# Antibody substitutions against a Bacteroidales phage protein

Our target was a phage protein from Bacteroidales: MKIDFRKIKVKDYDDKEMCLDISKEVGDSFLRHTSDYGEFDYGHEIFHHGLVEVNAQNAKAIKCYMEQEHFLALIKKAVFPLLDEIINPKNKEDKK

We began with this antibody Fv, its heavy chain (HC) and light chain (LC) each numbered sequentially: VH: QVQLVESGGGVVKPGGSLRVSCVVSGFTVSDYIMHWVRQAPGKGLEWVSSIYYSDSNINYAESVKGRFTISRDNAKNSLYLQMNSLRAEDTAVYYCARLPNPFYLSSPDSPWGQGTLVTVSS VL: QAVVTQPPSVSGAPGQRVIISCTGSGSNIRFLEAVHWYQQLPGTAPKLLIYGNNRRASGVPDRFSGSKSGTSASLAITGLQAEDEADYYCQSYDGSFLPVFGGGTKLTVL

The two are predicted to dock like this:
């Protein structure tokens, strides 16, 4: 599944939507926290291009590093549900 | 080694135009949200304009909309502010700056230039 | 239309504690999660003191501290010294992530 970190839709308390480019911030979270060469290259791709393939392993890393960077709750609320669907795809009856 | 150097300030008559520049070293301007912030003599700091990672994502304070244009030259690692239809209330020191990132709490760097004075006087 | 208000001036004697307040009002201000503080010495550019409400920037003495409750924030300076005489600004972001500065507070050391 692909996620474009240049085009993250965020809602405020009034459900007004805005589109944010957080590609630099998410990529930097990998740069500052990863010890893995593969994750370093993955973060570099996010930083420069924003659009990446996301699997369960990458989704876990993204969540972990975004937590370590203290991303605002409003932004995590927009991003983490997308990642959780990839990590834990067994939703009720509709995933059969 | 991070340095922001503004230039292009001067004296201009009301209704005139002026362009101020900011040359950056030590980081790539296109990797950061860059800001112009001004300070009138004896007054406080006022945000003027911001340019995000894409040149299509630009914002202006209401007081300068339609008169000021922010831009960036990535090849020269430089930020610009074109100021048209200048008014006496635009008299200020103009700073280029990086402000703490709006999306997370872990980026403590906020480098500012020393500013360039723009005086709008008859 | 976020507005950030600071007292225009505060004063204290050497060794005393002063508190500078920063209060947000207007629409969308309550989406602001972080308040930052700058010191501006006469004739110089602002310098970051406190970021993310209560985190000190590199090289800032621990007698500078910040706190936040709701849309109100405070900068506390203990052990006041003559070199602390400066203007102090709080800064945050509005609901559209645009910067908003407080009006500034002039600190006089008596």

Every structure here was predicted, and the effect of each substitution was computed rather than measured.

## 1. HC 31 and HC 103

The candidate HC D31→Y / HC F103→I scored below the starting design, which remained our reference. In CDR-H1, tyrosine gave up a salt bridge to target K24, instead resting against it, F47 and H48. In CDR-H3, isoleucine kept the backbone hydrogen bond to target L72 and gained F71, but no longer reached L20. Either loss could have mattered.

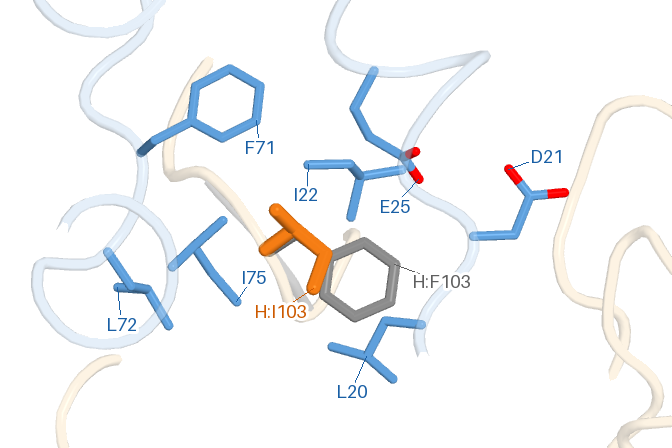
HC F103→I near target L20, I22, F71 and I75, with the old side chain gray, the new one orange and target residues blue. Only one of the repeated predictions is pictured each time, with dashes for its possible hydrogen bonds; some don't hold up in repeat predictions, and the text doesn't count them.

## 2. LC 29 and LC 33

LC I29→Y / LC E33→S ranked higher and became the reference. These CDR-L1 contacts tell us little about why: position 29 had no steady partner before or after, and serine touched target L72 just as glutamate had. Elsewhere, HC L105 gained a backbone hydrogen bond to target E69.

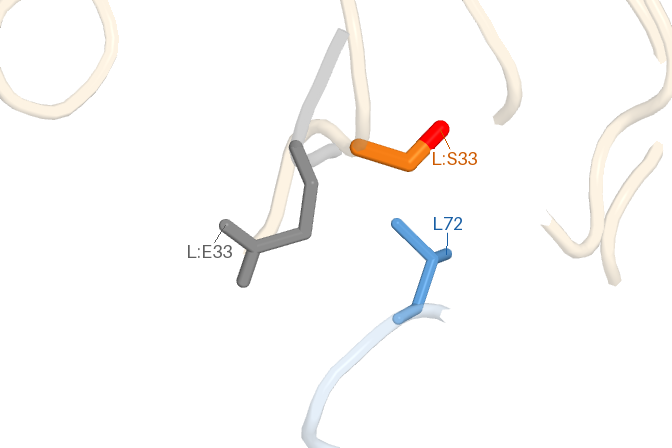
LC E33→S beside target L72.

## 3. LC 55 and LC 97

With LC R55→S / LC F97→V, the modelled interface deteriorated sharply, and we kept the reference. The candidate had no reliable placement, so we can only ask what was removed. The CDR-L2 arginine had grazed target H70, while the CDR-L3 phenylalanine had covered target M18, L20, L72 and L74. Valine may have been too small for that hydrophobic patch.

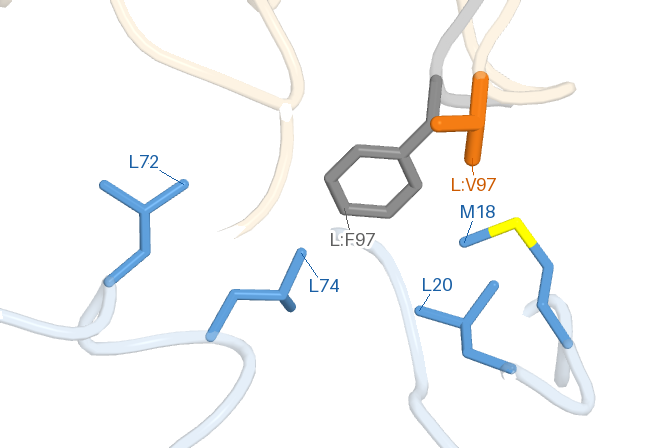
LC F97→V with target M18, L20, L72 and L74.

## 4. HC 31 and HC 104

HC D31→N / HC Y104→L ranked about level with the reference and was not adopted. Asparagine held on to target F47 but lost the K24 salt bridge. In CDR-H3, leucine kept tyrosine's packing against target E25, E69 and F71, without the hydrogen bond to R32. Apparently neither polar contact was indispensable here, although a new hydrogen bond from LC S96 to target K16 may have compensated.

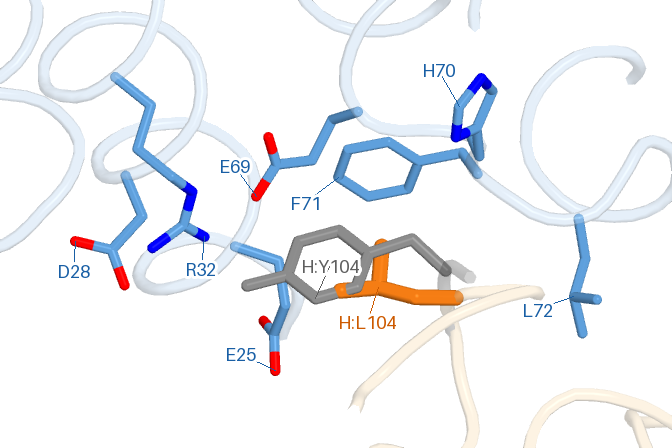
HC Y104→L among target E25, R32, E69 and F71.

## 5. HC 104 and LC 31

HC Y104→R / LC F31→P was predicted to strengthen binding and took over as the reference. Notice how acidic the target is here. Arginine kept the old packing, formed salt bridges with target D28 and E69, and hydrogen-bonded to S29 and the E25 backbone. That network plausibly outweighed the nearby positive charge of target R32. LC 31 made no steady contact in either form, so arginine was the likelier contributor, though it was not tested alone.

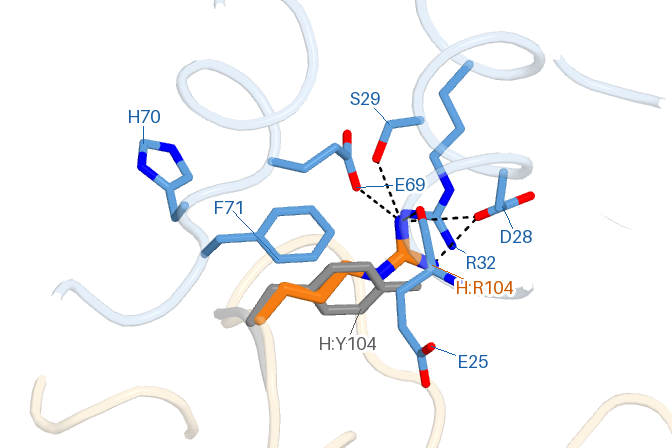
HC Y104→R with target E25, D28, S29, R32 and E69.

## 6. HC 103 and HC 104

HC F103→M / HC R104→I scored far below the reference and was set aside. Methionine retained target I22, I75 and the L72 backbone bond, but lost L20 and E25. Isoleucine still lay against target E25, E69 and F71, yet could supply none of arginine's salt bridges or side-chain hydrogen bonds. Both neighbors gave something up, so we cannot divide the cost.

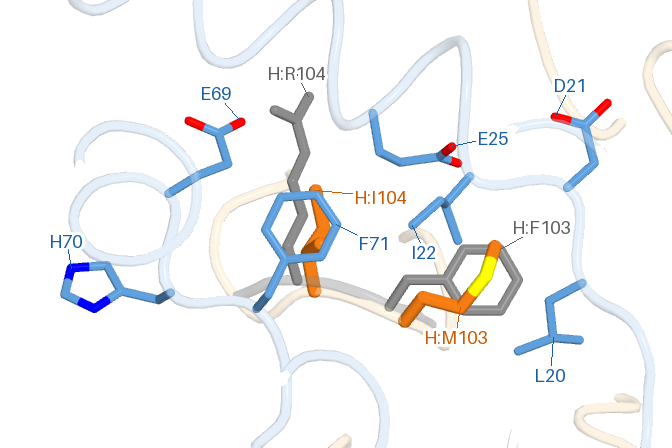
HC F103→M / HC R104→I near target L20, I22, E25, E69 and F71.

## 7. HC 103 and LC 32

HC F103→M / LC L32→Y was predicted to destabilize the complex substantially, leaving the reference unchanged. The CDR-L1 tyrosine reached target Y13, where leucine had lacked a steady partner. Methionine again missed target L20, and HC R104 lost its hydrogen bond to target S29. A flexible chain seemed a poor stand-in for the broad phenyl ring.

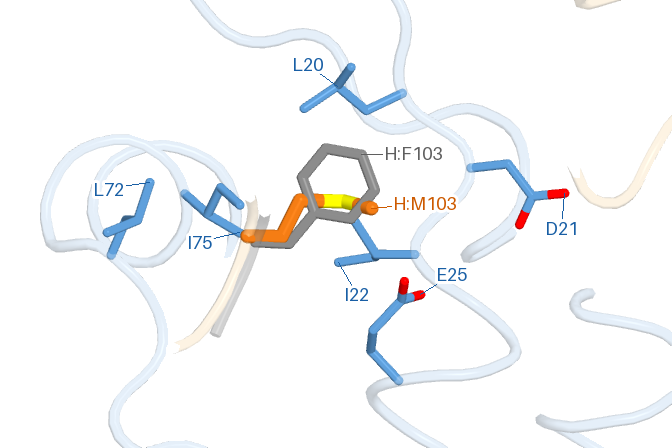
HC F103→M with target L20, I22, E25 and I75.

## 8. HC 103 and LC 55

HC F103→L / LC R55→N ranked much lower and was dropped. Asparagine lost arginine's hydrogen bond and packing with target H70, while leucine kept all of phenylalanine's partners except target L20. Here we see a pattern: isoleucine, methionine and leucine all fell short of L20. That suggests the ring's reach mattered, though each came with a second substitution.

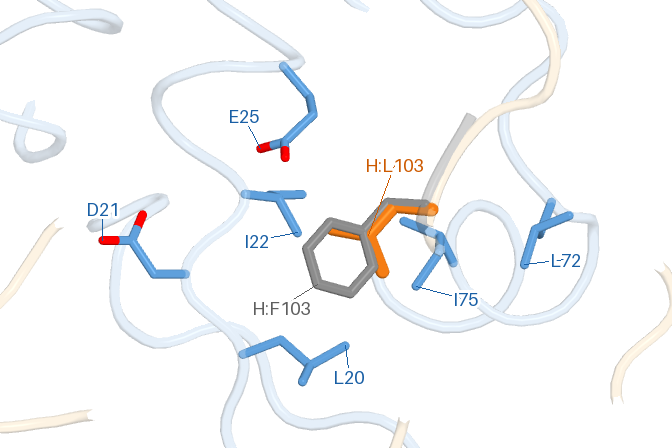
HC F103→L beside target L20, I22, L72 and I75.

## 9. HC 106 and LC 95

The modelled interface deteriorated with HC S106→R / LC G95→N, so the reference stood. The CDR-H3 serine had hydrogen-bonded to both the backbone and side chain of target E69. Arginine traded those bonds for a salt bridge and came close to the like charge of target R32, probably an unfavorable exchange. In CDR-L3, asparagine only brushed target D12 and M18, adding little to glycine's slight contact.

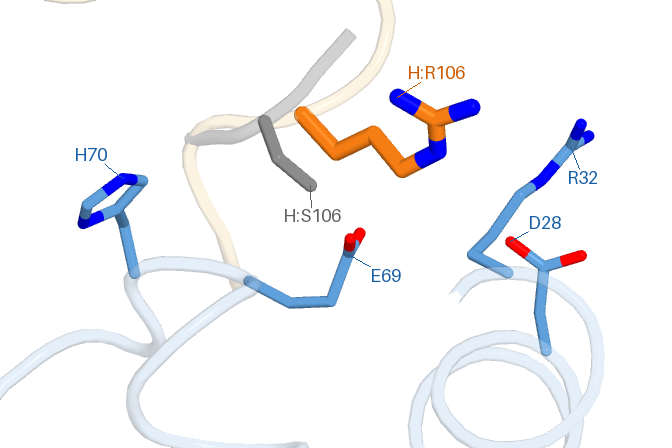
HC S106→R near target R32 and E69.

## 10. HC 31 and LC 97

HC D31→Y / LC F97→L scored below the reference and was not kept. Tyrosine again forfeited the salt bridge to target K24, lying against F47 and H48. Since asparagine had been tolerated there, bulk may have mattered more than charge. Leucine preserved phenylalanine's contacts with target M18 and L20, so the contacts revealed no clear cost at LC 97.

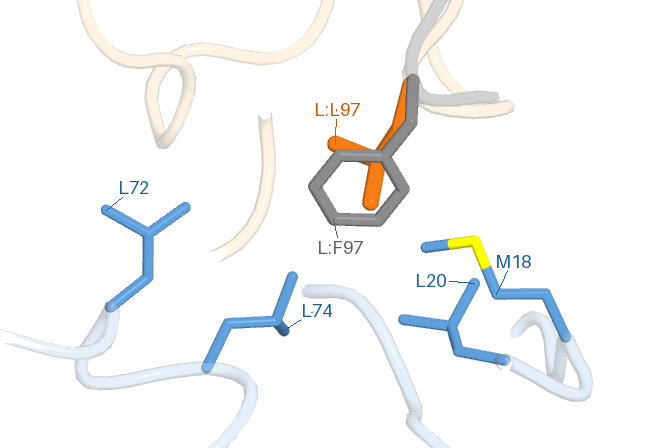
LC F97→L with target M18, L20, L72 and L74.

## 11. LC 31 and LC 33

LC P31→F / LC S33→D improved the modelled interface and became the reference. The restored phenylalanine, like proline, had no steady target contact. Where serine had by now lost touch, aspartate hydrogen-bonded to target Y13 and met L72. LC Y29 also settled against target D12 and Y13. A short hydrogen-bond acceptor seemed to suit position 33, although removing proline may also have helped the loop.

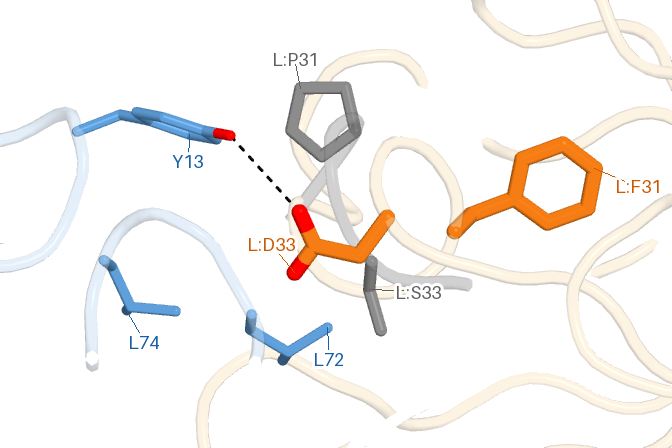
LC P31→F / LC S33→D with target Y13, L72 and L74.

## 12. HC 104 and LC 95

HC R104→N / LC G95→I was predicted to weaken binding greatly and was discarded. Asparagine hydrogen-bonded to target E69 and the H70 backbone, but both salt bridges vanished, and HC L105 and S106 lost their backbone bonds to E69. Isoleucine turned glycine's glancing contact with target D12 into packing. Polarity alone seemed unable to replace arginine's length and charge.

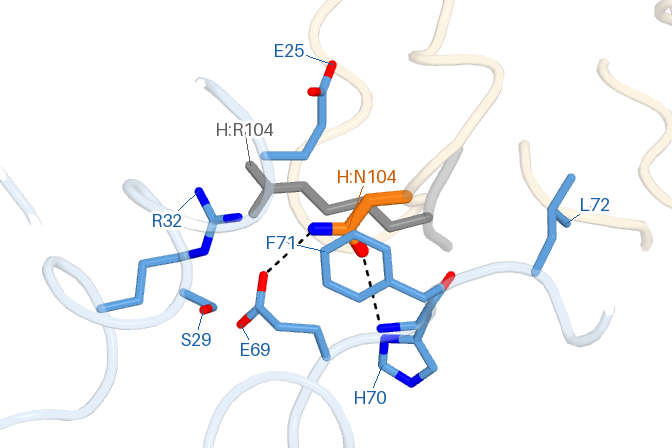
HC R104→N among target E25, S29, E69 and H70.

## 13. HC 102 and LC 55

HC P102→S / LC R55→Y ranked far lower, and the reference held. Serine, like proline, only skimmed target L72, while tyrosine made less contact with target H70 than arginine had. These small changes hardly explain so large a drop. Proline may have been bracing CDR-H3, since HC S106 lost its backbone bond to target E69.

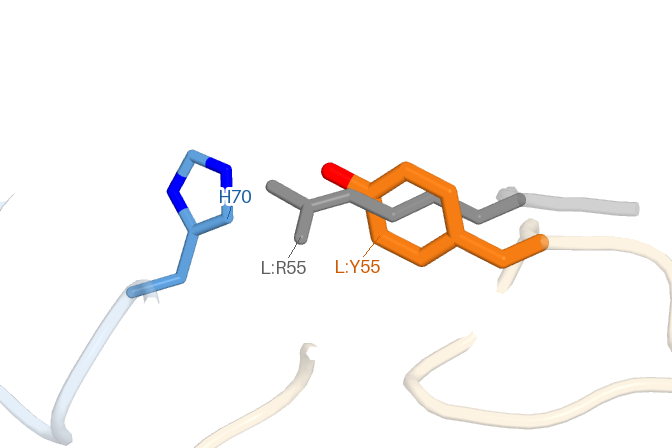
LC R55→Y beside target H70.

## 14. HC 53 and HC 101

HC Y53→P / HC N101→E scored well below the reference, a large drop, and was not carried forward. Both original residues had hydrogen-bonded to target E25. Proline in CDR-H2 retained only contact with target K24, while glutamate in CDR-H3 set a negative charge beside E25. That carboxylate thus lost its donors and gained a probably repulsive neighbor.

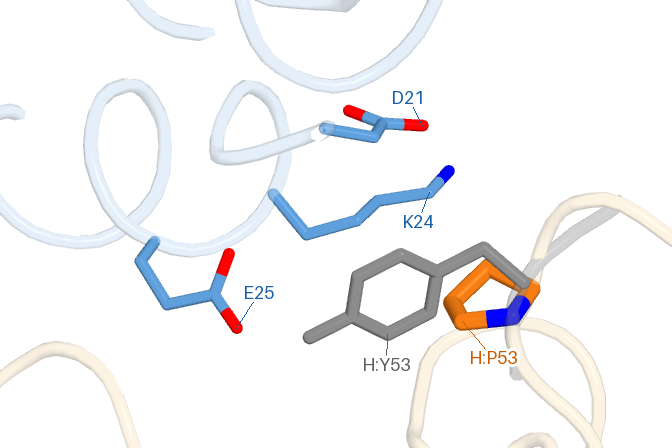
HC Y53→P near target D21, K24 and E25.

## 15. HC 31 and HC 106

HC D31→P / HC S106→L was predicted to destabilize the complex severely, so we stayed with the reference. No dependable arrangement emerged from which to read new contacts. By its chemistry, proline could not keep aspartate's salt bridge to target K24, and leucine lacked the hydroxyl that serine had offered target E69.

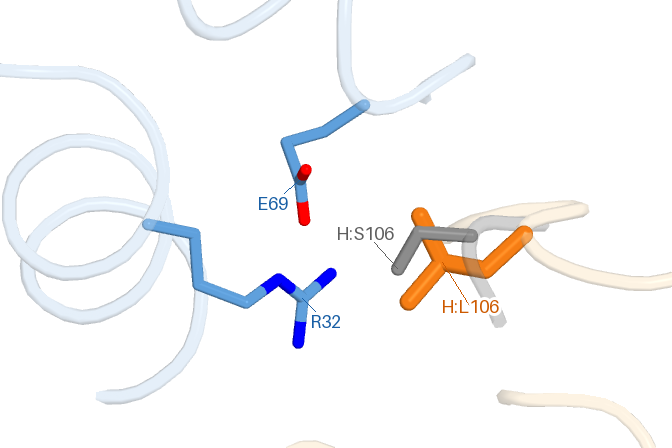
HC S106→L with target R32 and E69.

## 16. HC 106 and LC 97

With HC S106→Y / LC F97→A, the candidate ranked far below the reference and was set aside. Its placement was again uncertain. Tyrosine may have crowded the space serine occupied at target E69, while alanine removed the ring that had covered target M18 and L20.

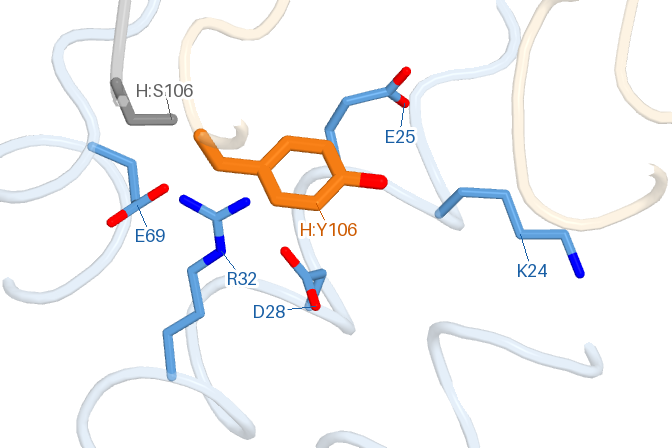
HC S106→Y, laid onto the earlier design's pose, near target D28, R32 and E69.

## 17. LC 30 and LC 33

LC R30→L / LC D33→L made the modelled interface deteriorate markedly and was not adopted. At position 30, the salt bridge to target D12 disappeared, with no steady contact in its place. At 33, leucine still touched target L72 but could not hydrogen-bond to Y13. This stretch of CDR-L1 appeared to need its polar partners.

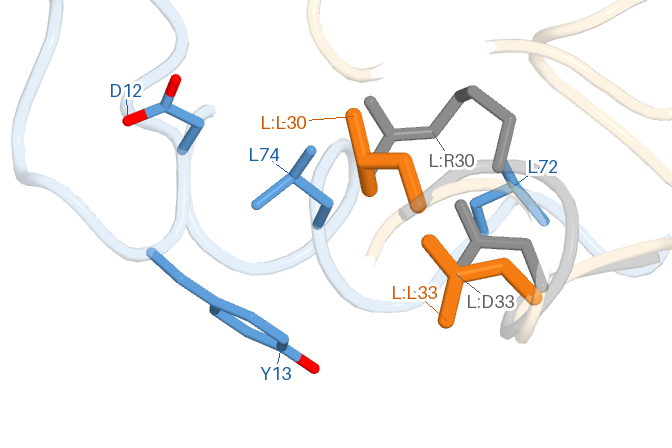
LC R30→L / LC D33→L with target D12, Y13 and L72.

## What this target asked of a binder

Candidate 11 was the best design, ranking far above the start with a confidently predicted interface. Its net changes were HC Y104→R / LC I29→Y / LC E33→D.

Its sequence was: VH: QVQLVESGGGVVKPGGSLRVSCVVSGFTVSDYIMHWVRQAPGKGLEWVSSIYYSDSNINYAESVKGRFTISRDNAKNSLYLQMNSLRAEDTAVYYCARLPNPFRLSSPDSPWGQGTLVTVSS VL: QAVVTQPPSVSGAPGQRVIISCTGSGSNYRFLDAVHWYQQLPGTAPKLLIYGNNRRASGVPDRFSGSKSGTSASLAITGLQAEDEADYYCQSYDGSFLPVFGGGTKLTVL

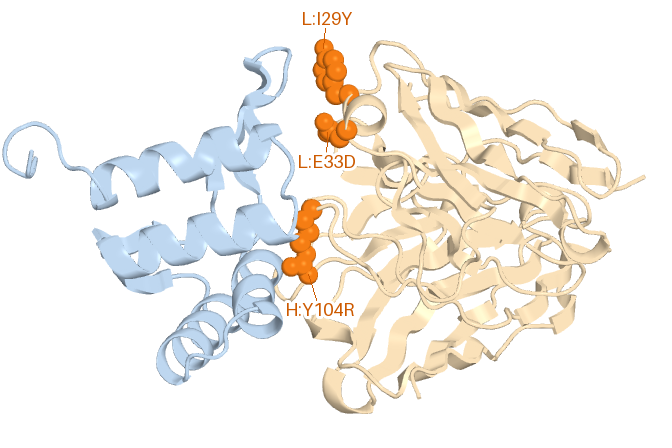
The whole final complex, with the target pale blue, the binder pale orange and side chains that differ from the start as orange spheres.

So what should we take away, remembering that substitutions always came in pairs? The predictions favored an interface centered on CDR-H3: phenylalanine at HC 103 reaching target L20, I22 and I75, arginine at HC 104 bridging target D28 and E69, and a small serine at HC 106 bonding to E69. Backbone bonds from HC 103, 105 and 106 tied this loop to target E69, H70 and L72. Around it, they favored neutral hydrogen-bond donors at HC 53 and 101 for target E25, and a compact polar residue at HC 31 near target K24 and F47.

On the light chain, the predictions favored tyrosine at LC 29 along target D12, Y13 and D14, arginine at LC 30 for target D12, and aspartate at LC 33 for target Y13. Arginine at LC 55 met target H70, and phenylalanine at LC 97 covered target M18 and L20.

They argued against shrinking either phenylalanine, enlarging HC S106, removing HC P102, placing an acid beside target E25, or replacing the interface arginines and LC D33 with uncharged side chains.